# Mutating a minibinder against a putative antitoxin

The target is a putative toxin-antitoxin system antitoxin component of the TIGR02293 family, from Cyclobacteriaceae.

Target sequence: MADKYSIKKLSSEYHPAILDIQELQYFFKTRTDMVSEPHPYLDDTMSFSETKVLFDFLDYSQHDVAEVMEVDPSTLFRWKKEDKTLTRLLTKTIKDMDKVIAKGVRIFGTEALFSAWLHTQNHALDHKKPADLMRDPYGLELVDQALEAMSWGSFL

Starting minibinder, 87 residues: GLERELRETKEEKEENKEGFLKYLRKVDREIERVKEEGKGKESEEEIAEKVLAVLNKHAKTIVKYMNHGFTLTAEIKRLEEEIREAQ

The two are predicted to dock like this:
Amino acid sequence: MADKYSIKKLSSEYHPAILDIQELQYFFKTRTDMVSEPHPYLDDTMSFSETKVLFDFLDYSQHDVAEVMEVDPSTLFRWKKEDKTLTRLLTKTIKDMDKVIAKGVRIFGTEALFSAWLHTQNHALDHKKPADLMRDPYGLELVDQALEAMSWGSFL
Amino acid sequence: GLERELRETKEEKEENKEGFLKYLRKVDREIERVKEEGKGKESEEEIAEKVLAVLNKHAKTIVKYMNHGFTLTAEIKRLEEEIREAQ
């Protein structure tokens, strides 16, 4: 489960493009276009327990999770106990977040680099942490747009 | 004025880019050292894990450079628009 968002273990021949000046654009574009397979989702619903790896990666509190799920804490506790099957709408919300996370890990090359970005205040994102923005669909879109811009080398 | 501010922001962006690339060359040298020291002694997987550890060790600094450059790019765009709107 922890490996869901990791790039496959690196070979000794791995050289991230971010560490090669001539290939900075190659790194951000080619790795995002050269697919490791996206996380497959085969059903239009998921169980509550299936969300754990995503929220653990984001370092979300139960309060943050309750906000994403749009429920109060007592309802969230009951859903966890029952391993509730999420609605199609909530499942789509979680899958959309998963897609952005997978994109971010591919762009940054490692979970640690992307997690560091997620948890650092970003002036261009209204001085907010990208992880905090991801709790909300509009914020998730902003994070996705920032990742796309970074994949084109906007930081150079 | 706006023109001076734009010039100074572009200079800061170029300085950040130079510092970032210098930092990345440092990280790259650490990675090459790990690969060379493990060659013929460690498995590919063991070497790859050590390379990942070097990247993770430097993660926050790499992100700081990237975010600063990203912010400066956005600021330059804002200033260019303001200058265009002023005349």

The site is largely hydrophobic. The binder's first helix rests against target I18, F155 and L156. Its second runs along target L113, A116 and W117, then reaches toward A146, M150 and S154.

All structures and binding effects here are computed, and no binder was made or measured. Each step mutates the running best, initially the starting design.

## Step 1: D28I

Binder D28, in the first helix, has no stable contact with the target. With D28I applied, binding is predicted to be reduced. The isoleucine meets target P16, a contact that does not explain the decline. The starting design stays.

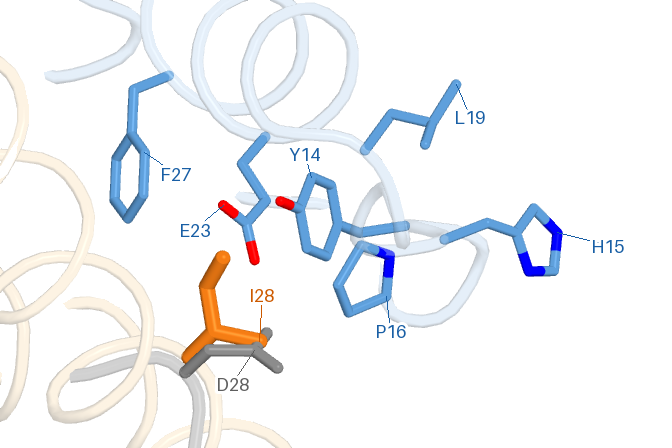
D28I near target P16, L19 and F27, with the old side chain gray, the new one orange and target residues blue. These views use one predicted model apiece and draw its polar contacts as dashes; some don't hold up in repeat predictions, and the text doesn't count them.

## Step 2: E32A+L52K

Binder E32, in the first helix, has no lasting target contact, while L52, in the second, grazes target T110. According to the model, E32A+L52K likely has little effect on binding. Neither new residue engages the target, suggesting that both positions are peripheral in this design. The pair is dropped.

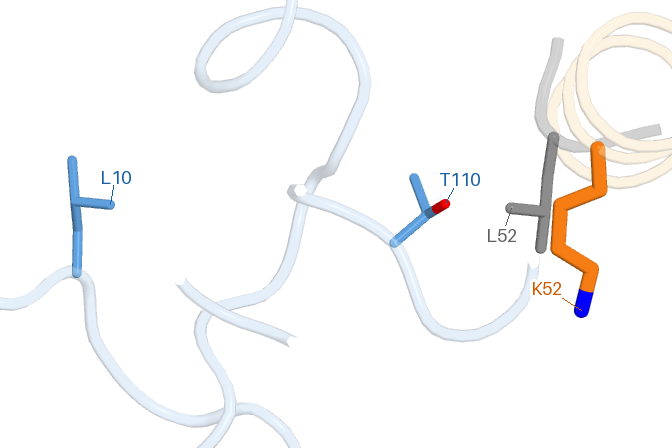
L52K near target L10 and T110.

## Step 3: D28I+A74L

Neither binder D28 nor A74, in the second helix, touches the target consistently. With D28I+A74L in place, the binder is predicted to far outperform the running best.

I28 lies against target L19, and L74 brushes target A124. Since D28I alone fares worse, A74L makes the difference, though it may need I28 to do so. These modest contacts hardly explain so large a gain; perhaps the two nonpolar side chains seat the helices better. Both carry forward.

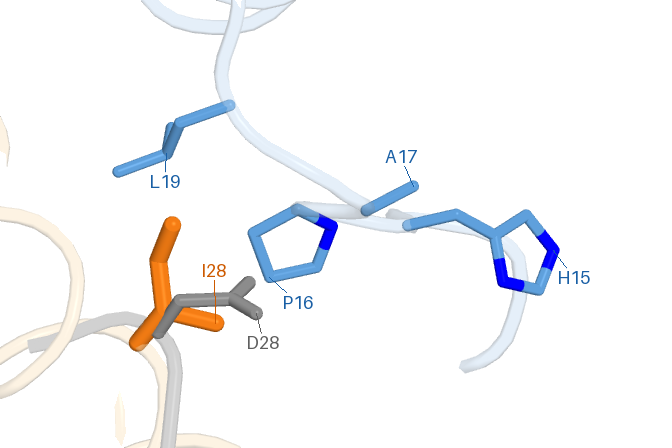
D28I near target P16, A17 and L19.

## Step 4: K17W+L74M

Binder K17, in the first helix, lightly touches target I21 and L156, as L74 does target A124. K17W+L74M appears to impair predicted binding severely. The model finds no reliable placement for the variant. The bulky tryptophan may crowd the site, but its effect cannot be separated from the methionine's. Neither is kept.

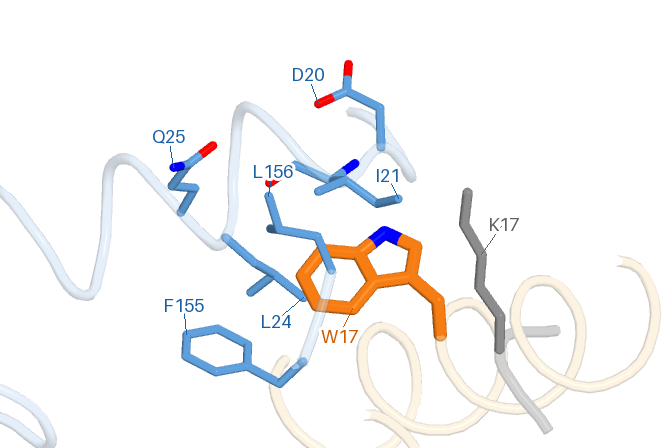
K17W near target I21, L24 and L156.

## Step 5: E45Y+V51F

Binder E45 and V51, in the second helix, have no regular partners on the target. Relative to the running best, E45Y+V51F is predicted to give a roughly equivalent binder.

Neither aromatic ring engages the target, yet the binder shifts: its F70 gains target I7, L10 and M150, while its M66 loses target F28. These changes may offset each other. The running best stands.

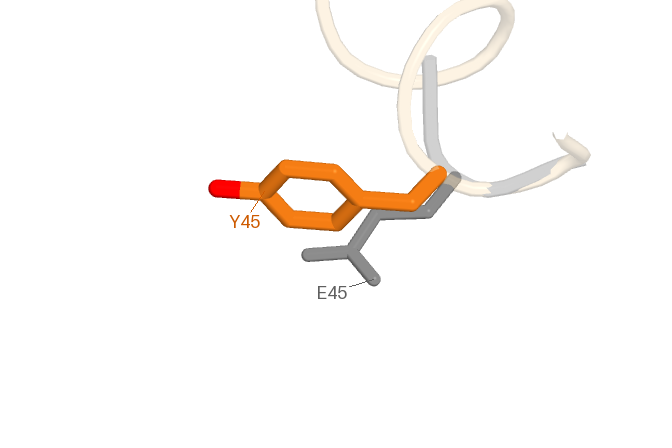
E45Y, with no target residue close enough to draw.

## Step 6: N56V

Binder N56, in the second helix, skims target A112. With N56V, binding is expected to increase relative to the running best.

Valine touches target A112 just as lightly, while binder L74 settles against target A124. A small nonpolar side chain plausibly suits the neighboring alanine better than an amide, which prefers water or a hydrogen-bond partner. N56V carries forward.

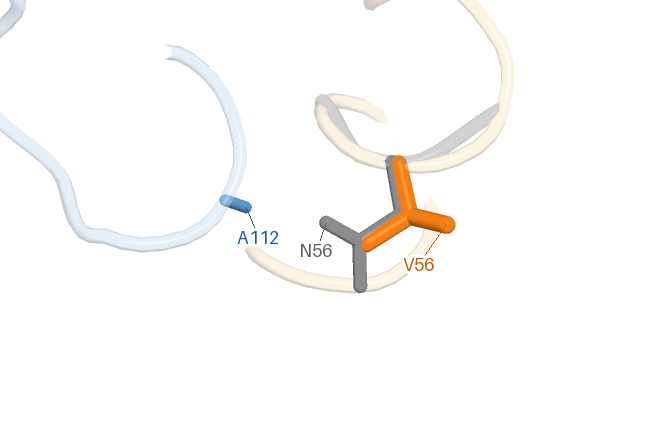
N56V beside target A112.

## Step 7: V63R

Binder V63, in the second helix, nestles against target A116, W117 and T120. With V63R applied, modelled binding is sharply reduced. No dependable bound arrangement emerges, probably because a long, charged arginine cannot fit this compact, mostly nonpolar patch. Valine stays.

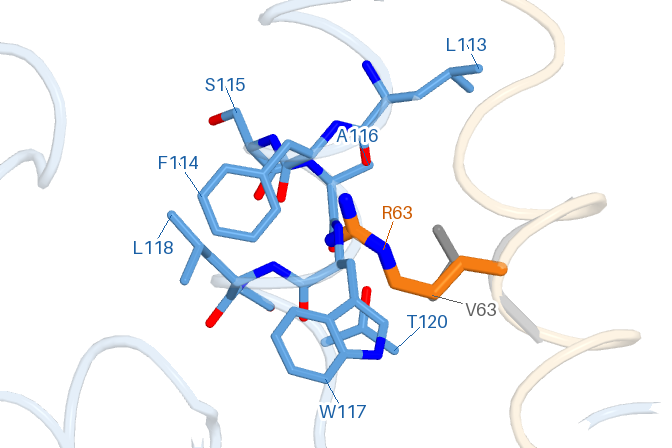
V63R among target A116, W117 and T120.

## Step 8: F70H

Binder F70, further along that helix, contacts target I7, L10, A124, A146, A149 and S154. From what the model says, F70H likely diminishes binding.

Histidine lies against target M150, S154 and F155 and hydrogen-bonds to that serine, while binder L74 loses its packing with target A124. The new bond apparently cannot repay the lost hydrophobic contact, and F70 remains.

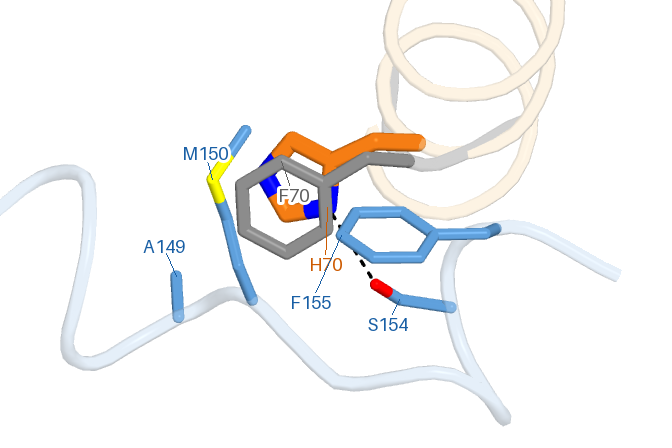
F70H near target M150, S154 and F155.

## Step 9: E32Y

In the current running best, binder E32 hydrogen-bonds to target Y26. With E32Y in place, the binder is predicted to underperform the running best.

The tyrosine finds no stable partner, and binder L74 again loosens from target A124. Losing the hydrogen bond is a likely cause. That bond is absent from the design mutated in step 2, which may be why alanine is tolerated there. E32 is retained.

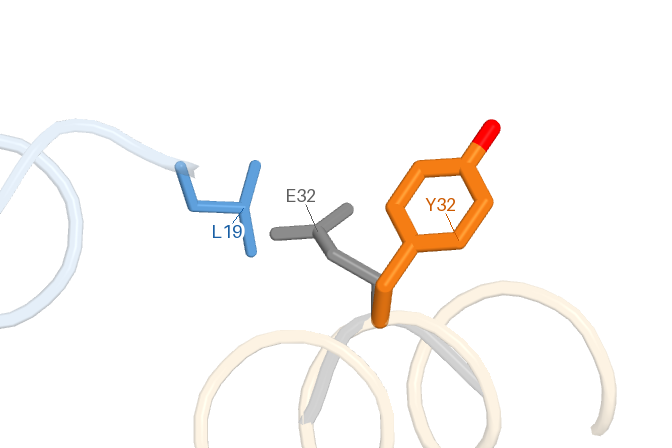
E32Y near target L19.

## Step 10: F70I

Binder F70 spreads its ring over a patch including target A124, A146 and A149. F70I appears to impair computed binding greatly. The variant cannot be placed with confidence. Hydrophobicity alone seems insufficient, as a shorter, branched side chain probably cannot cover the same surface. The mutation is discarded.

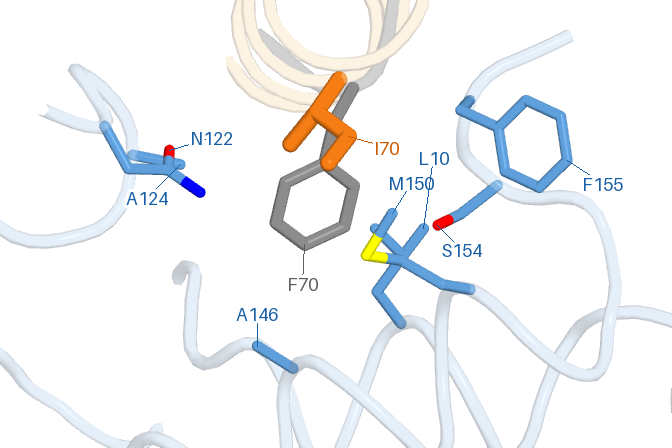
F70I near target A124, A146 and M150.

## Step 11: G69L

Binder G69, in the second helix, only just meets target S154 and F155. Relative to the running best, G69L is predicted to make a much poorer binder.

Leucine presses on target F155 and the binder moves: its K13 loses target L156, and its F20 loses target L24 and F155. The added side chain seems to wedge the first helix away from the target. Glycine stays.

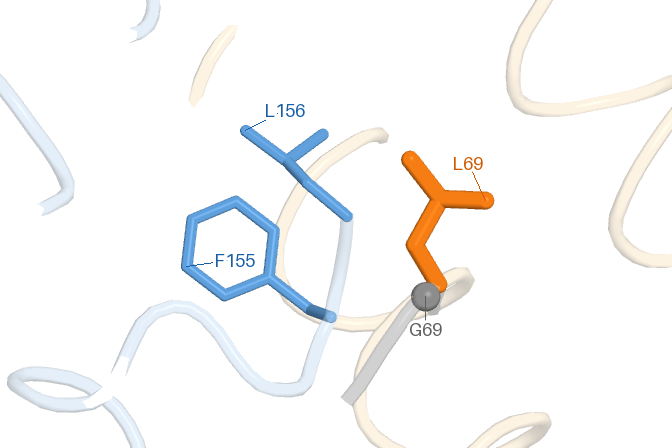
G69L beside target F155 and L156.

## Step 12: K13V+I28M

In the first helix, binder K13 rests on target L156, and I28 now sits against target E23, Y26 and F27. With K13V+I28M, binding is expected to fall far below that of the running best.

The model yields no trustworthy complex. Valine may be too short to reach target L156, or flexible methionine may fit the aromatic patch poorly; either could be responsible. Both are dropped.

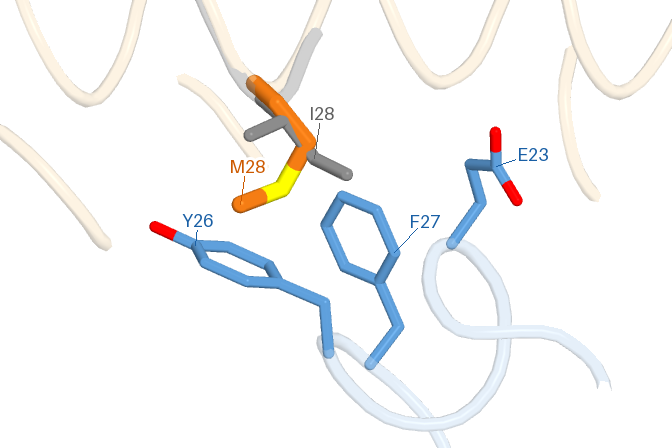
I28M near target E23, Y26 and F27.

## Step 13: G69I

Binder G69, lacking a side chain, makes only glancing contact with target S154 and F155. With G69I applied, predicted binding is greatly reduced.

Isoleucine contacts target F155 and L156. Binder K13 trades its packing with target L156 for a hydrogen bond to the backbone of target S154. Binder M66 loses target M150, and binder N67 its hydrogen bond to target N122. As with leucine, bulk here seems to disrupt the surrounding fit, so G69 remains.

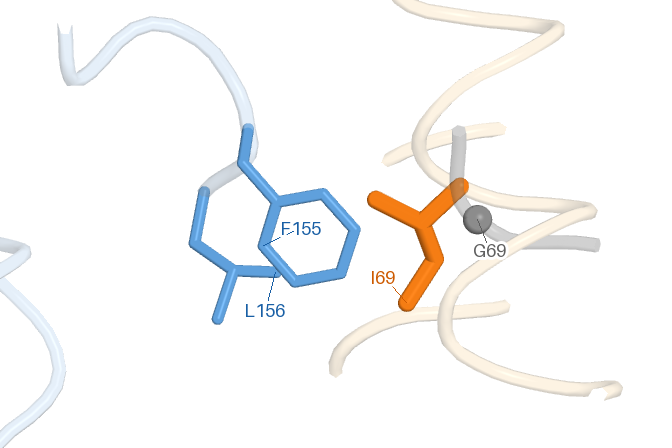
G69I beside target F155 and L156.

## Step 14: L55I+K64L

In the second helix, binder L55 leans on target F27, while K64 has no persistent target contact. According to the model, L55I+K64L likely enhances binding.

I55 lies against target L113, and L64 grazes target T120. Together they may extend the helix's nonpolar face, though neither can be credited alone. Both carry forward.

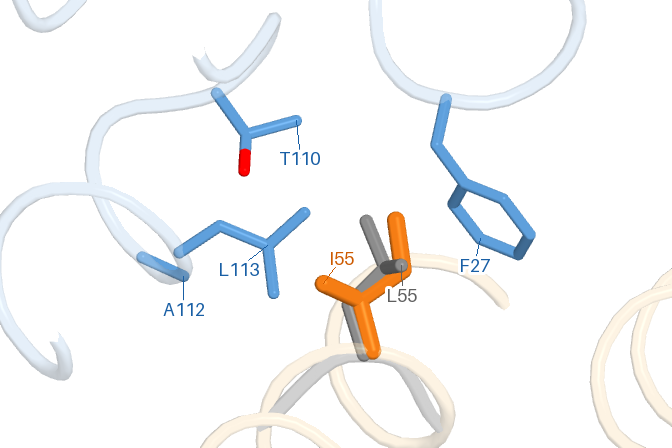
L55I near target F27, A112 and L113.

## Step 15: K17R+I28K

Binder K17 brushes target I21 and L156, and I28 contacts target E23, Y26 and F27. With K17R+I28K in place, the binder is predicted to roughly match the running best.

R17 rests on target L156, and K28 keeps target Y26 and F27. Lysine's hydrocarbon stretch may partly stand in for isoleucine, or the two mutations may offset each other. Neither is adopted.

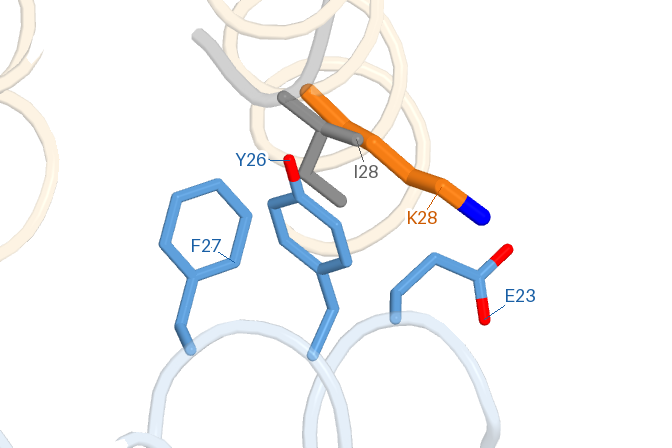
I28K near target E23, Y26 and F27.

## The resulting design and what the target wants

The best design carries D28I+L55I+N56V+K64L+A74L. It is predicted to bind far better than the start, with a confidently modelled interface.

Final sequence: GLERELRETKEEKEENKEGFLKYLRKVIREIERVKEEGKGKESEEEIAEKVLAVIVKHAKTIVLYMNHGFTLTLEIKRLEEEIREAQ

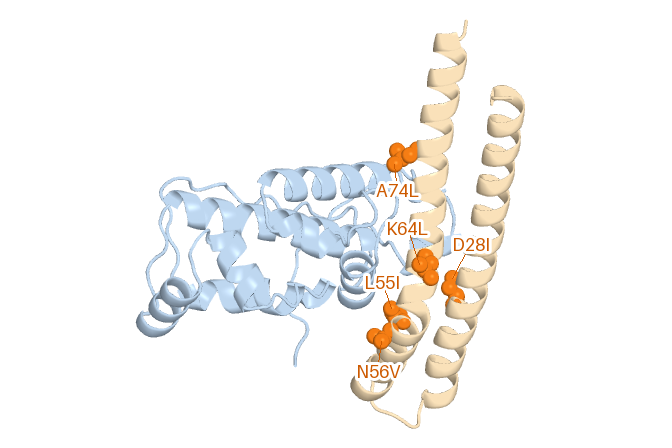
The final complex, with the target pale blue, the binder pale orange and side chains that differ from the start as orange spheres.

The predictions favor a closely fitted hydrophobic face on the binder's second helix: compact V63 against target W117, M66 among target F28, F108, M150 and F155, and aromatic F70 over target A124, A146 and A149. Nonpolar residues at binder positions 55, 56, 64 and 74 are favored in the combinations tried. Polar binder N67 hydrogen-bonds to target W117 and N122, and binder T73 to the backbone of target S154.

On the first helix, binder K13 and F20 hold the target's tail at L156. Binder position 28 seems to need hydrocarbon against target Y26 and F27, with isoleucine favored only alongside A74L, and position 32 a hydrogen-bond partner for target Y26.

The predictions disfavor arginine at binder position 63, histidine or isoleucine at 70, bulk in place of G69, and the pairs K17W+L74M and K13V+I28M. They also suggest judging every new contact against what its neighbors lose.